Scientist: The target is the anti-anti-sigma factor from Solirubrobacter: MSSAPEAASYRAPRFEVKVEDEDGAVLLRLHGELDLVSEPVLAVELAKAQGRPLRIDLSELGFMDSTGLRALLTAMREQTDLKLRGPLRPSVQRLLELTQTNTILPFE

The starting minibinder is: MTLKEIFKKYRSKQGDGPPDPFLLVWDAAGYVKKNGIKVTEDEFYDEMSKYLNGYSDEYKERVKESIKEELNQ

The predicted pose of the binder on its target:
């Protein structure tokens, strides 16, 4: 029985959303990189969460580009009672500071 | 994607207003690094400069500094 070692051939998904229920709210935990390529993965989960209070945990997000940021700003306008969670990793923090969106996004 | 295509794609996502050069640098630098596309600072700036018509030399130097910072992270 021979196969390439799973650890040696395995690559974690570049972007992943883990979905949890938290006191009647939807909690989305984002991992990896939210960018032009991966944003549609988040869009699917946002569509499923419509109508329920929404929390997005960004603490394991390692990178975000402007398409990812636009998705969060759109969610702020379109989703029920959106709150965001940090602490932010340095790259994500720098993008929010660069765009001055750290002062308008609904961090709890 | 080529560098030209990357910049064009991200620029189109900014909409019809004037370009936001520092955000374009952020986006394009992130893309090339994450996808293993090897570019020099000079090659990157040559493409970026197409979006800087009308900007002062001082502003363009700040863009070059941003490129250096973002590509060398």
């Amino acid at each position: 029985m021979s196969s390439a070692p799973e650890a040696a051939s395995y690559r974690a998904p570049r972007f992943e959303v883990k979905v949890e229920d938290e006191d009647g709210a939807v909690l989305l935990r984002l991992h990896g990189e939210l960018d032009l390529v991966s944003e549609p993965v988040l869009a699917v989960e946002l569509a499923k969460a419509q109508g329920r209070p929404l929390r997005i945990d960004l603490s394991e997000l390692g990178f975000m580009d402007s398409t990812g940021l636009r998705a969060l700003l759109t969610a702020m306008r379109e989703q029920t009672d959106l709150k965001l969670r940090g602490p932010l990793r340095p790259s994500v923090q720098r993008l929010l500071e660069l765009t001055q969106t750290n002062t308008i996004l609904p961090f709890e | 994607m080529t560098l030209k295509e990357i910049f064009k794609k991200y620029r189109s996502k900014q909409g019809d207003g004037p370009p936001d050069p520092f955000l374009l640098v952020w986006d394009a630098a992130g893309y090339v690094k994450k996808n293993g596309i090897k570019v020099t600072e000079d090659e990157f700036y040559d493409e970026m400069s197409k979006y800087l018509n009308g900007y002062s030399d001082e502003y363009k130097e700040r863009v070059k500094e941003s490129i250096k910072e973002e590509l060398n992270q």

Colleague: All structures and binding outcomes here are computed, and none has been measured.

Scientist: Binder K34, in helix 2, lies against target F63 and forms a salt bridge with E33. What happens to affinity with K34R?

Colleague: Predicted affinity rises sharply, making this the current lead. Arginine keeps those contacts and also pairs with target D35. Its broad charged tip probably suits the two acids, despite target R14 nearby.

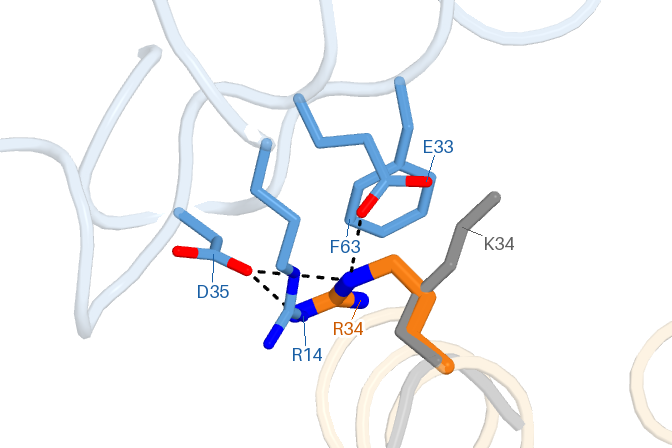
K34R with target R14, E33, D35 and F63, showing the old side chain in gray, the new in orange and target residues in blue. Only one of the repeated predictions is pictured each time, with dashes for its possible hydrogen bonds; some don't hold up in repeat predictions, and the text doesn't count them.

Scientist: Binder E70, in helix 4, forms a salt bridge with target R94. Would E70L be an upgrade?

Colleague: No, a large predicted downgrade. Leucine meets target F63 instead, and target L98 touches binder F22 in place of W26. That suggests an unfavorable shift in how the binder sits.

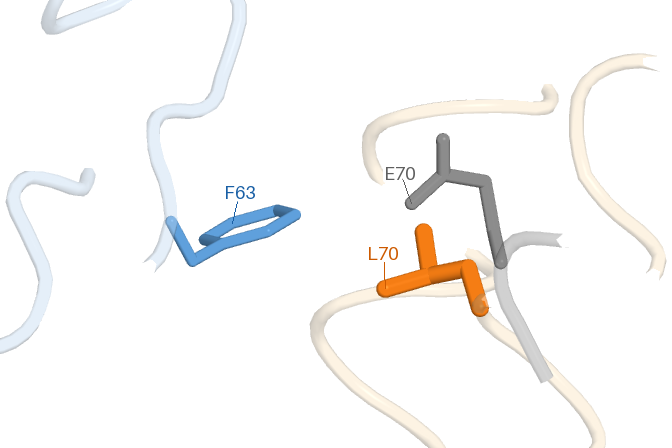
E70L with target F63, the old binder laid onto the new pose.

Scientist: Binder Q73, at the tail, hydrogen-bonds to that same target R94. What would E70P with Q73V do to binding?

Colleague: It would be expected to weaken. Neither new residue holds a target contact, and binder W26 loses target L98. Proline may disturb the helix, but the two effects can't be separated.

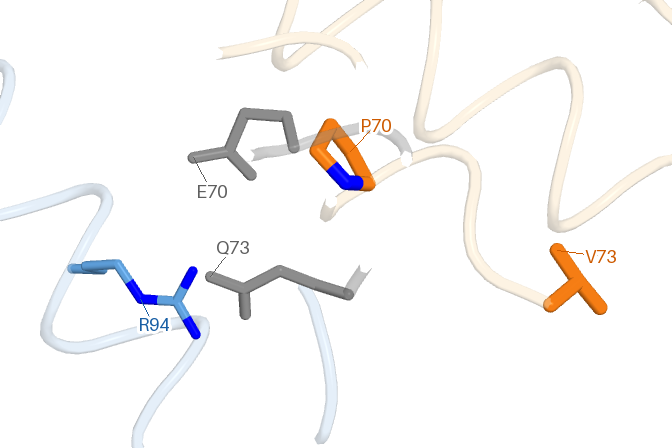
E70P and Q73V with target R94.

Scientist: Binder D27, in helix 2, hydrogen-bonds to the side chain and backbone of target S66, close to the acidic D65. What happens to affinity with D27K?

Colleague: Predicted affinity falls steeply, and no reliable binding arrangement emerges. A positive charge near target D65 looks attractive, but lysine cannot accept hydrogen bonds as aspartate does, which probably matters more.

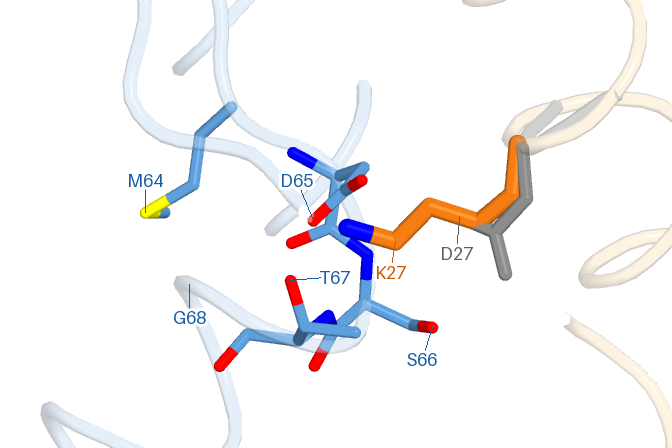
D27K laid onto the earlier pose, with target M64, D65, S66, T67 and G68.

Scientist: Binder W26, also in helix 2, nestles among target F63, S91, R94, L95 and L98 and hydrogen-bonds to the M64 backbone. Is W26Y an upgrade?

Colleague: No, a predicted downgrade. Tyrosine keeps the bond to target M64 and adds one to S91, but no longer rests against S91 and R94. The smaller ring seems to fill this site less well.

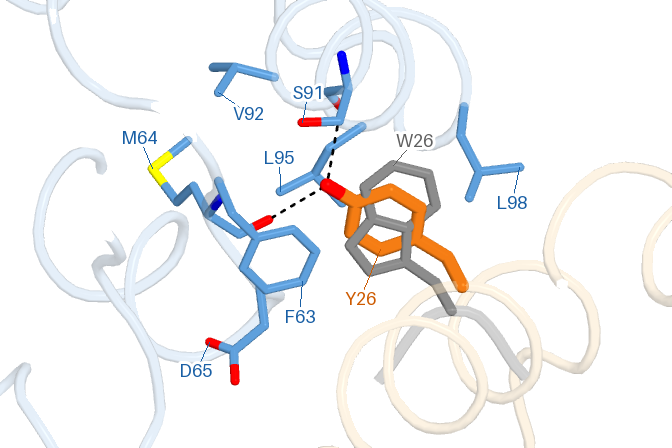
W26Y with target F63, M64, D65, S91, V92, L95 and L98.

Scientist: Binder Y10, in helix 1, touches target L36 and hydrogen-bonds to D65. Suppose Y10R came with E70R, which replaces the acid paired with target R94. What would binding do?

Colleague: It would weaken greatly in the prediction, which finds no convincing placement. Losing the aromatic ring could hurt, as could a positive charge beside target R94, and this candidate isolates neither.

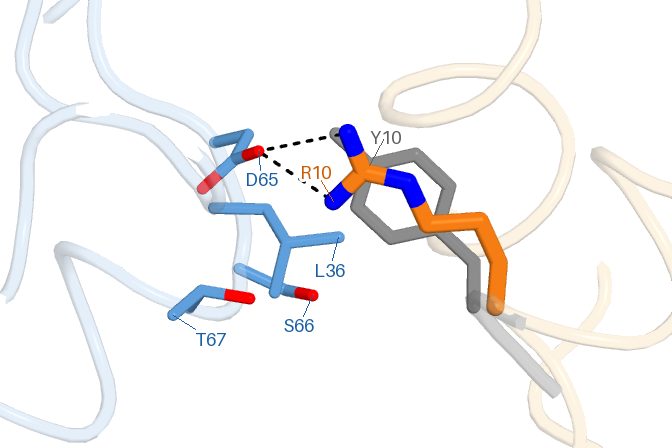
Y10R with target L36, D65, S66 and T67.

Scientist: What happens to affinity when E70V alone removes the binder's salt bridge to target R94?

Colleague: Computed affinity rises, so E70V joins K34R in the current lead. Valine makes no lasting target contact. The bridge appears dispensable, though the contacts don't explain why valine helps when leucine hurts.

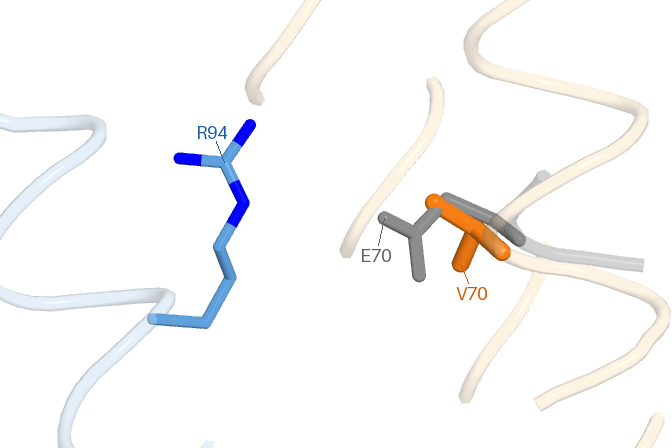
E70V with target R94.

Scientist: Back to binder D27 and its hydrogen bonds with target S66. Would D27T be an upgrade?

Colleague: No, a major predicted downgrade, with no trustworthy docking. Threonine removes the like charge beside target D65, but, as with lysine, it probably cannot reproduce the carboxylate's bonds to S66.

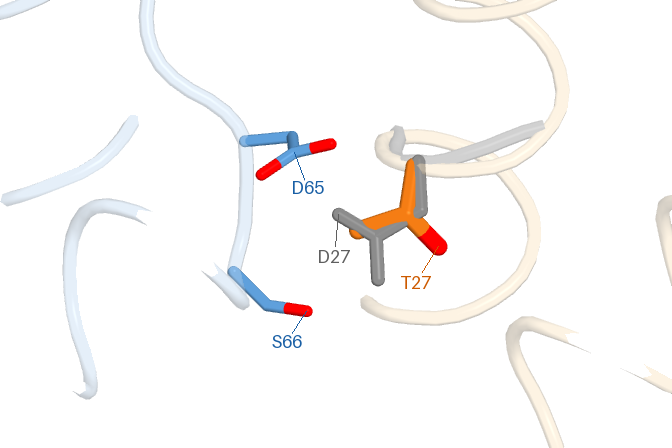
D27T laid onto the earlier pose, with target D65 and S66.

Scientist: Binder K9, in helix 1, leans on target L36. What would K9N do to binding?

Colleague: It is expected to weaken. Asparagine only grazes target L36, probably because it lacks the long, flexible hydrocarbon stretch that lysine lays against the leucine.

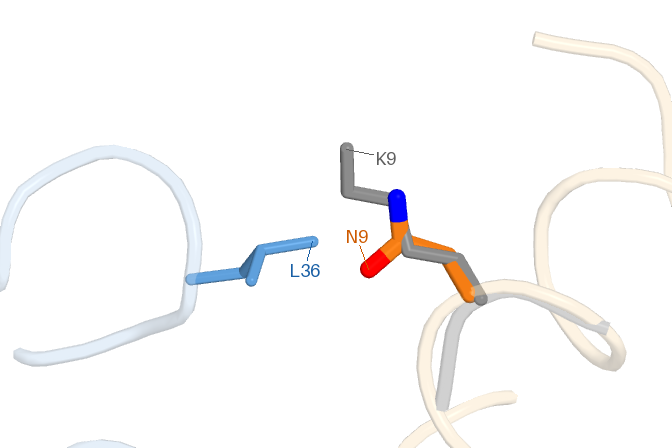
K9N with target L36.

Scientist: Binder R34 pairs with target E33 and D35 while sitting against R14. What happens to affinity with R34E?

Colleague: Modelled affinity drops a long way. Glutamate gains a salt bridge to target R14 but faces like charges at E33 and D35. The acids appear to decide which charge this patch prefers.

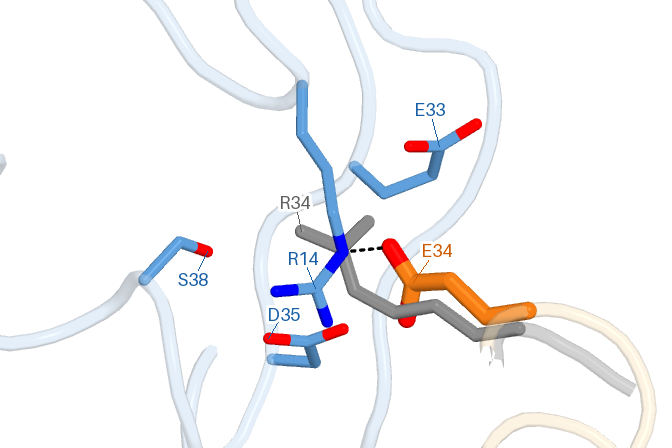
R34E with target R14, E33, D35 and S38.

Scientist: Binder K13, in helix 1, has a backbone hydrogen bond with target R70, while binder Y59, in helix 4, has no persistent target contact. Is K13Q with Y59I an upgrade?

Colleague: Yes, a predicted upgrade, and both enter the current lead. Q13 hydrogen-bonds to target T67 and R70 and lies along R70, while I59 stays off the interface. Binder Y31 gains contact with target L36 and V37, and binder R34 loses both its bridge to target D35 and its closeness to R14. Glutamine's amide plausibly suits this polar spot, but neither mutation can take the credit alone.

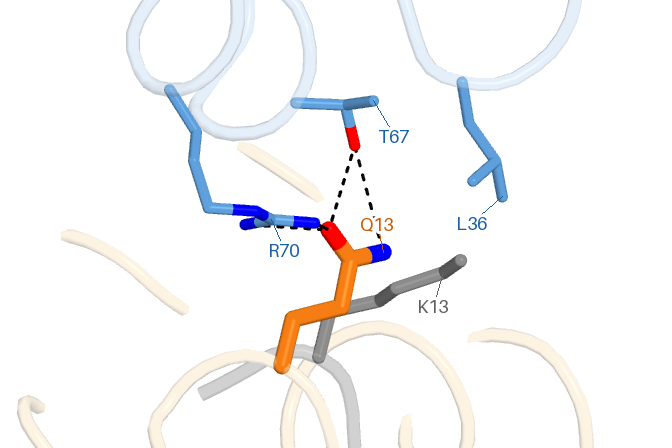
K13Q with target L36, T67 and R70.

Scientist: Binder K9 still touches target L36, and binder Q73 bonds to target R94. What would K9Y with Q73V do?

Colleague: Predicted binding would weaken. Tyrosine still reaches target L36, but valine gives up the R94 bond, and binder Q13 loses its bond to target T67. Those losses may explain it, though each mutation's share is unclear.

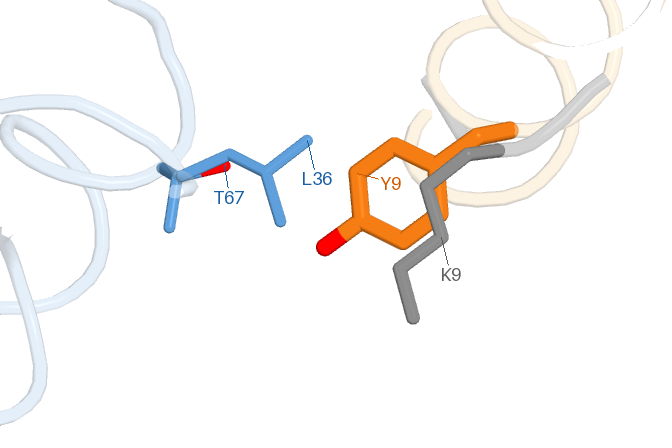
K9Y with target L36 and T67.

Scientist: What happens to affinity when W26E replaces the binder's ring among target F63, L95 and L98?

Colleague: Computed affinity falls heavily. Glutamate pairs with target R94 and touches L98, but loses F63, L95 and the M64 bond. Binder Y31 also leaves target L36, while binder R34 regains target D35 and nears R14. A salt bridge seems a poor substitute for covering this largely hydrophobic surface.

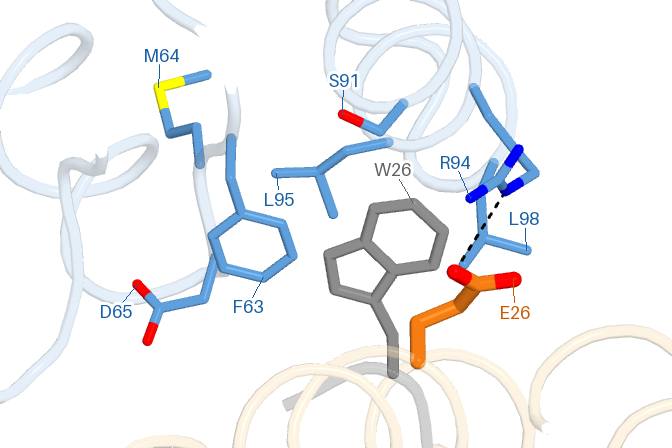
W26E with target F63, M64, D65, S91, R94, L95 and L98.

Scientist: Binder P21, in helix 2, makes no regular target contact, whereas W26 fills that hydrophobic site. Would P21L with W26Y be an upgrade?

Colleague: No, a large predicted downgrade. L21 gains no contact, tyrosine keeps the bond to target M64 but again covers less, and binder Q13 loses its bond to target R70. W26Y hurt by itself earlier, but on a different lead, so the cost of P21L is uncertain.

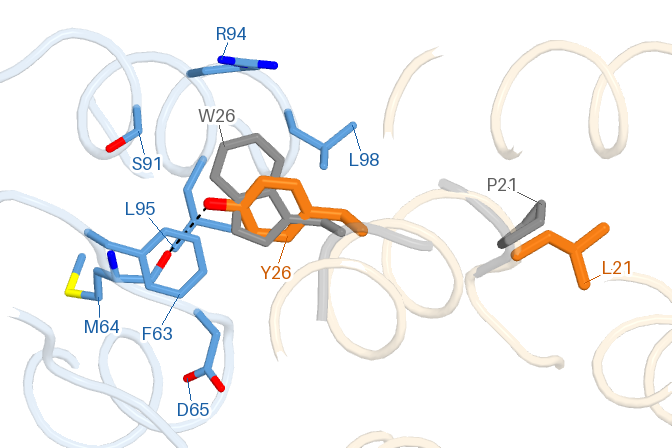
W26Y and P21L with target F63, M64, D65, S91, R94, L95 and L98.

Scientist: Binder F22, in helix 2, just brushes target L98. What would F22L do to binding?

Colleague: Little change is predicted, and the current lead keeps F22. Leucine makes fuller contact with target L98, but that apparently adds little overall.

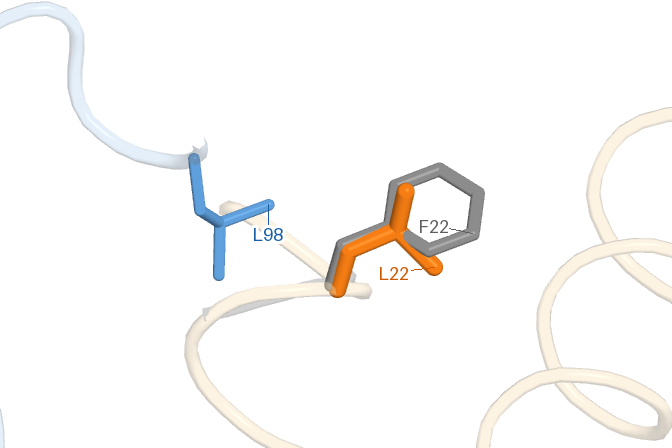
F22L with target L98.

Scientist: Binder G30, further along helix 2, scarcely meets target F63. What happens to affinity with G30A?

Colleague: Predicted affinity falls sharply. Alanine presses on target F63, and binder Y31 loses target V37. Even a methyl group may be enough to stop the helix from seating closely.

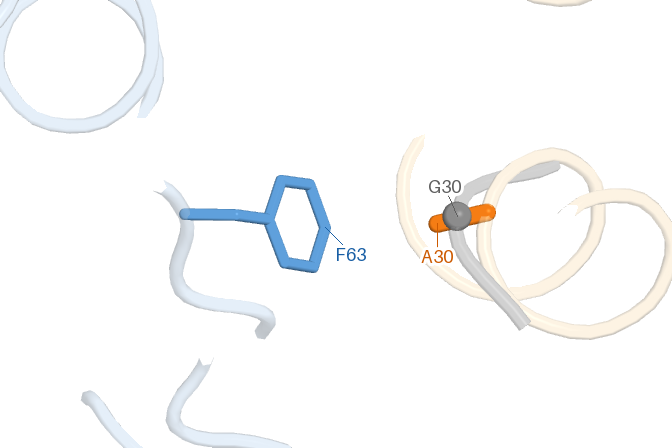
G30A with target F63.

Scientist: Which candidate ranks highest overall?

Colleague: The one carrying K13Q, K34R, Y59I and E70V. It has a confidently modelled interface and is predicted to bind far better than the start: MTLKEIFKKYRSQQGDGPPDPFLLVWDAAGYVKRNGIKVTEDEFYDEMSKYLNGYSDEIKERVKESIKEVLNQ

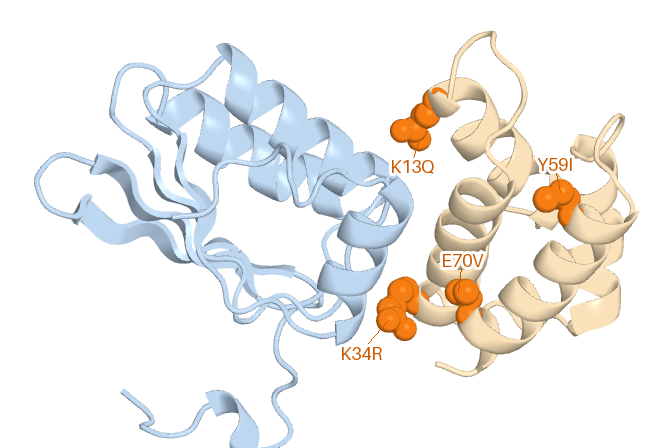
The final complex, with the target in pale blue, the binder in pale orange and side chains that differ from the start as orange spheres.

Scientist: So what does this target want from a binder?

Colleague: The predictions favor an interface built around helix 2. That means tryptophan at 26 to cover target F63, L95 and L98 and bond to the M64 backbone, aspartate at 27 for target S66, glycine at 30 to leave room for target F63, and arginine at 34 facing target E33. Binder Y31 adds contact with target L36 and V37.

In helix 1, they favor keeping K9 and Y10 against target L36, with the tyrosine bonded to D65. Glutamine at 13 reaches target T67 and R70, though its benefit is seen only alongside Y59I. At binder position 70, they prefer valine specifically, since leucine does badly.

They argue against a smaller or charged residue at 26, losing the carboxylate at 27, added bulk at 30 and an acid at 34. A new contact is not enough by itself, as several candidates gain one and are still predicted to bind worse.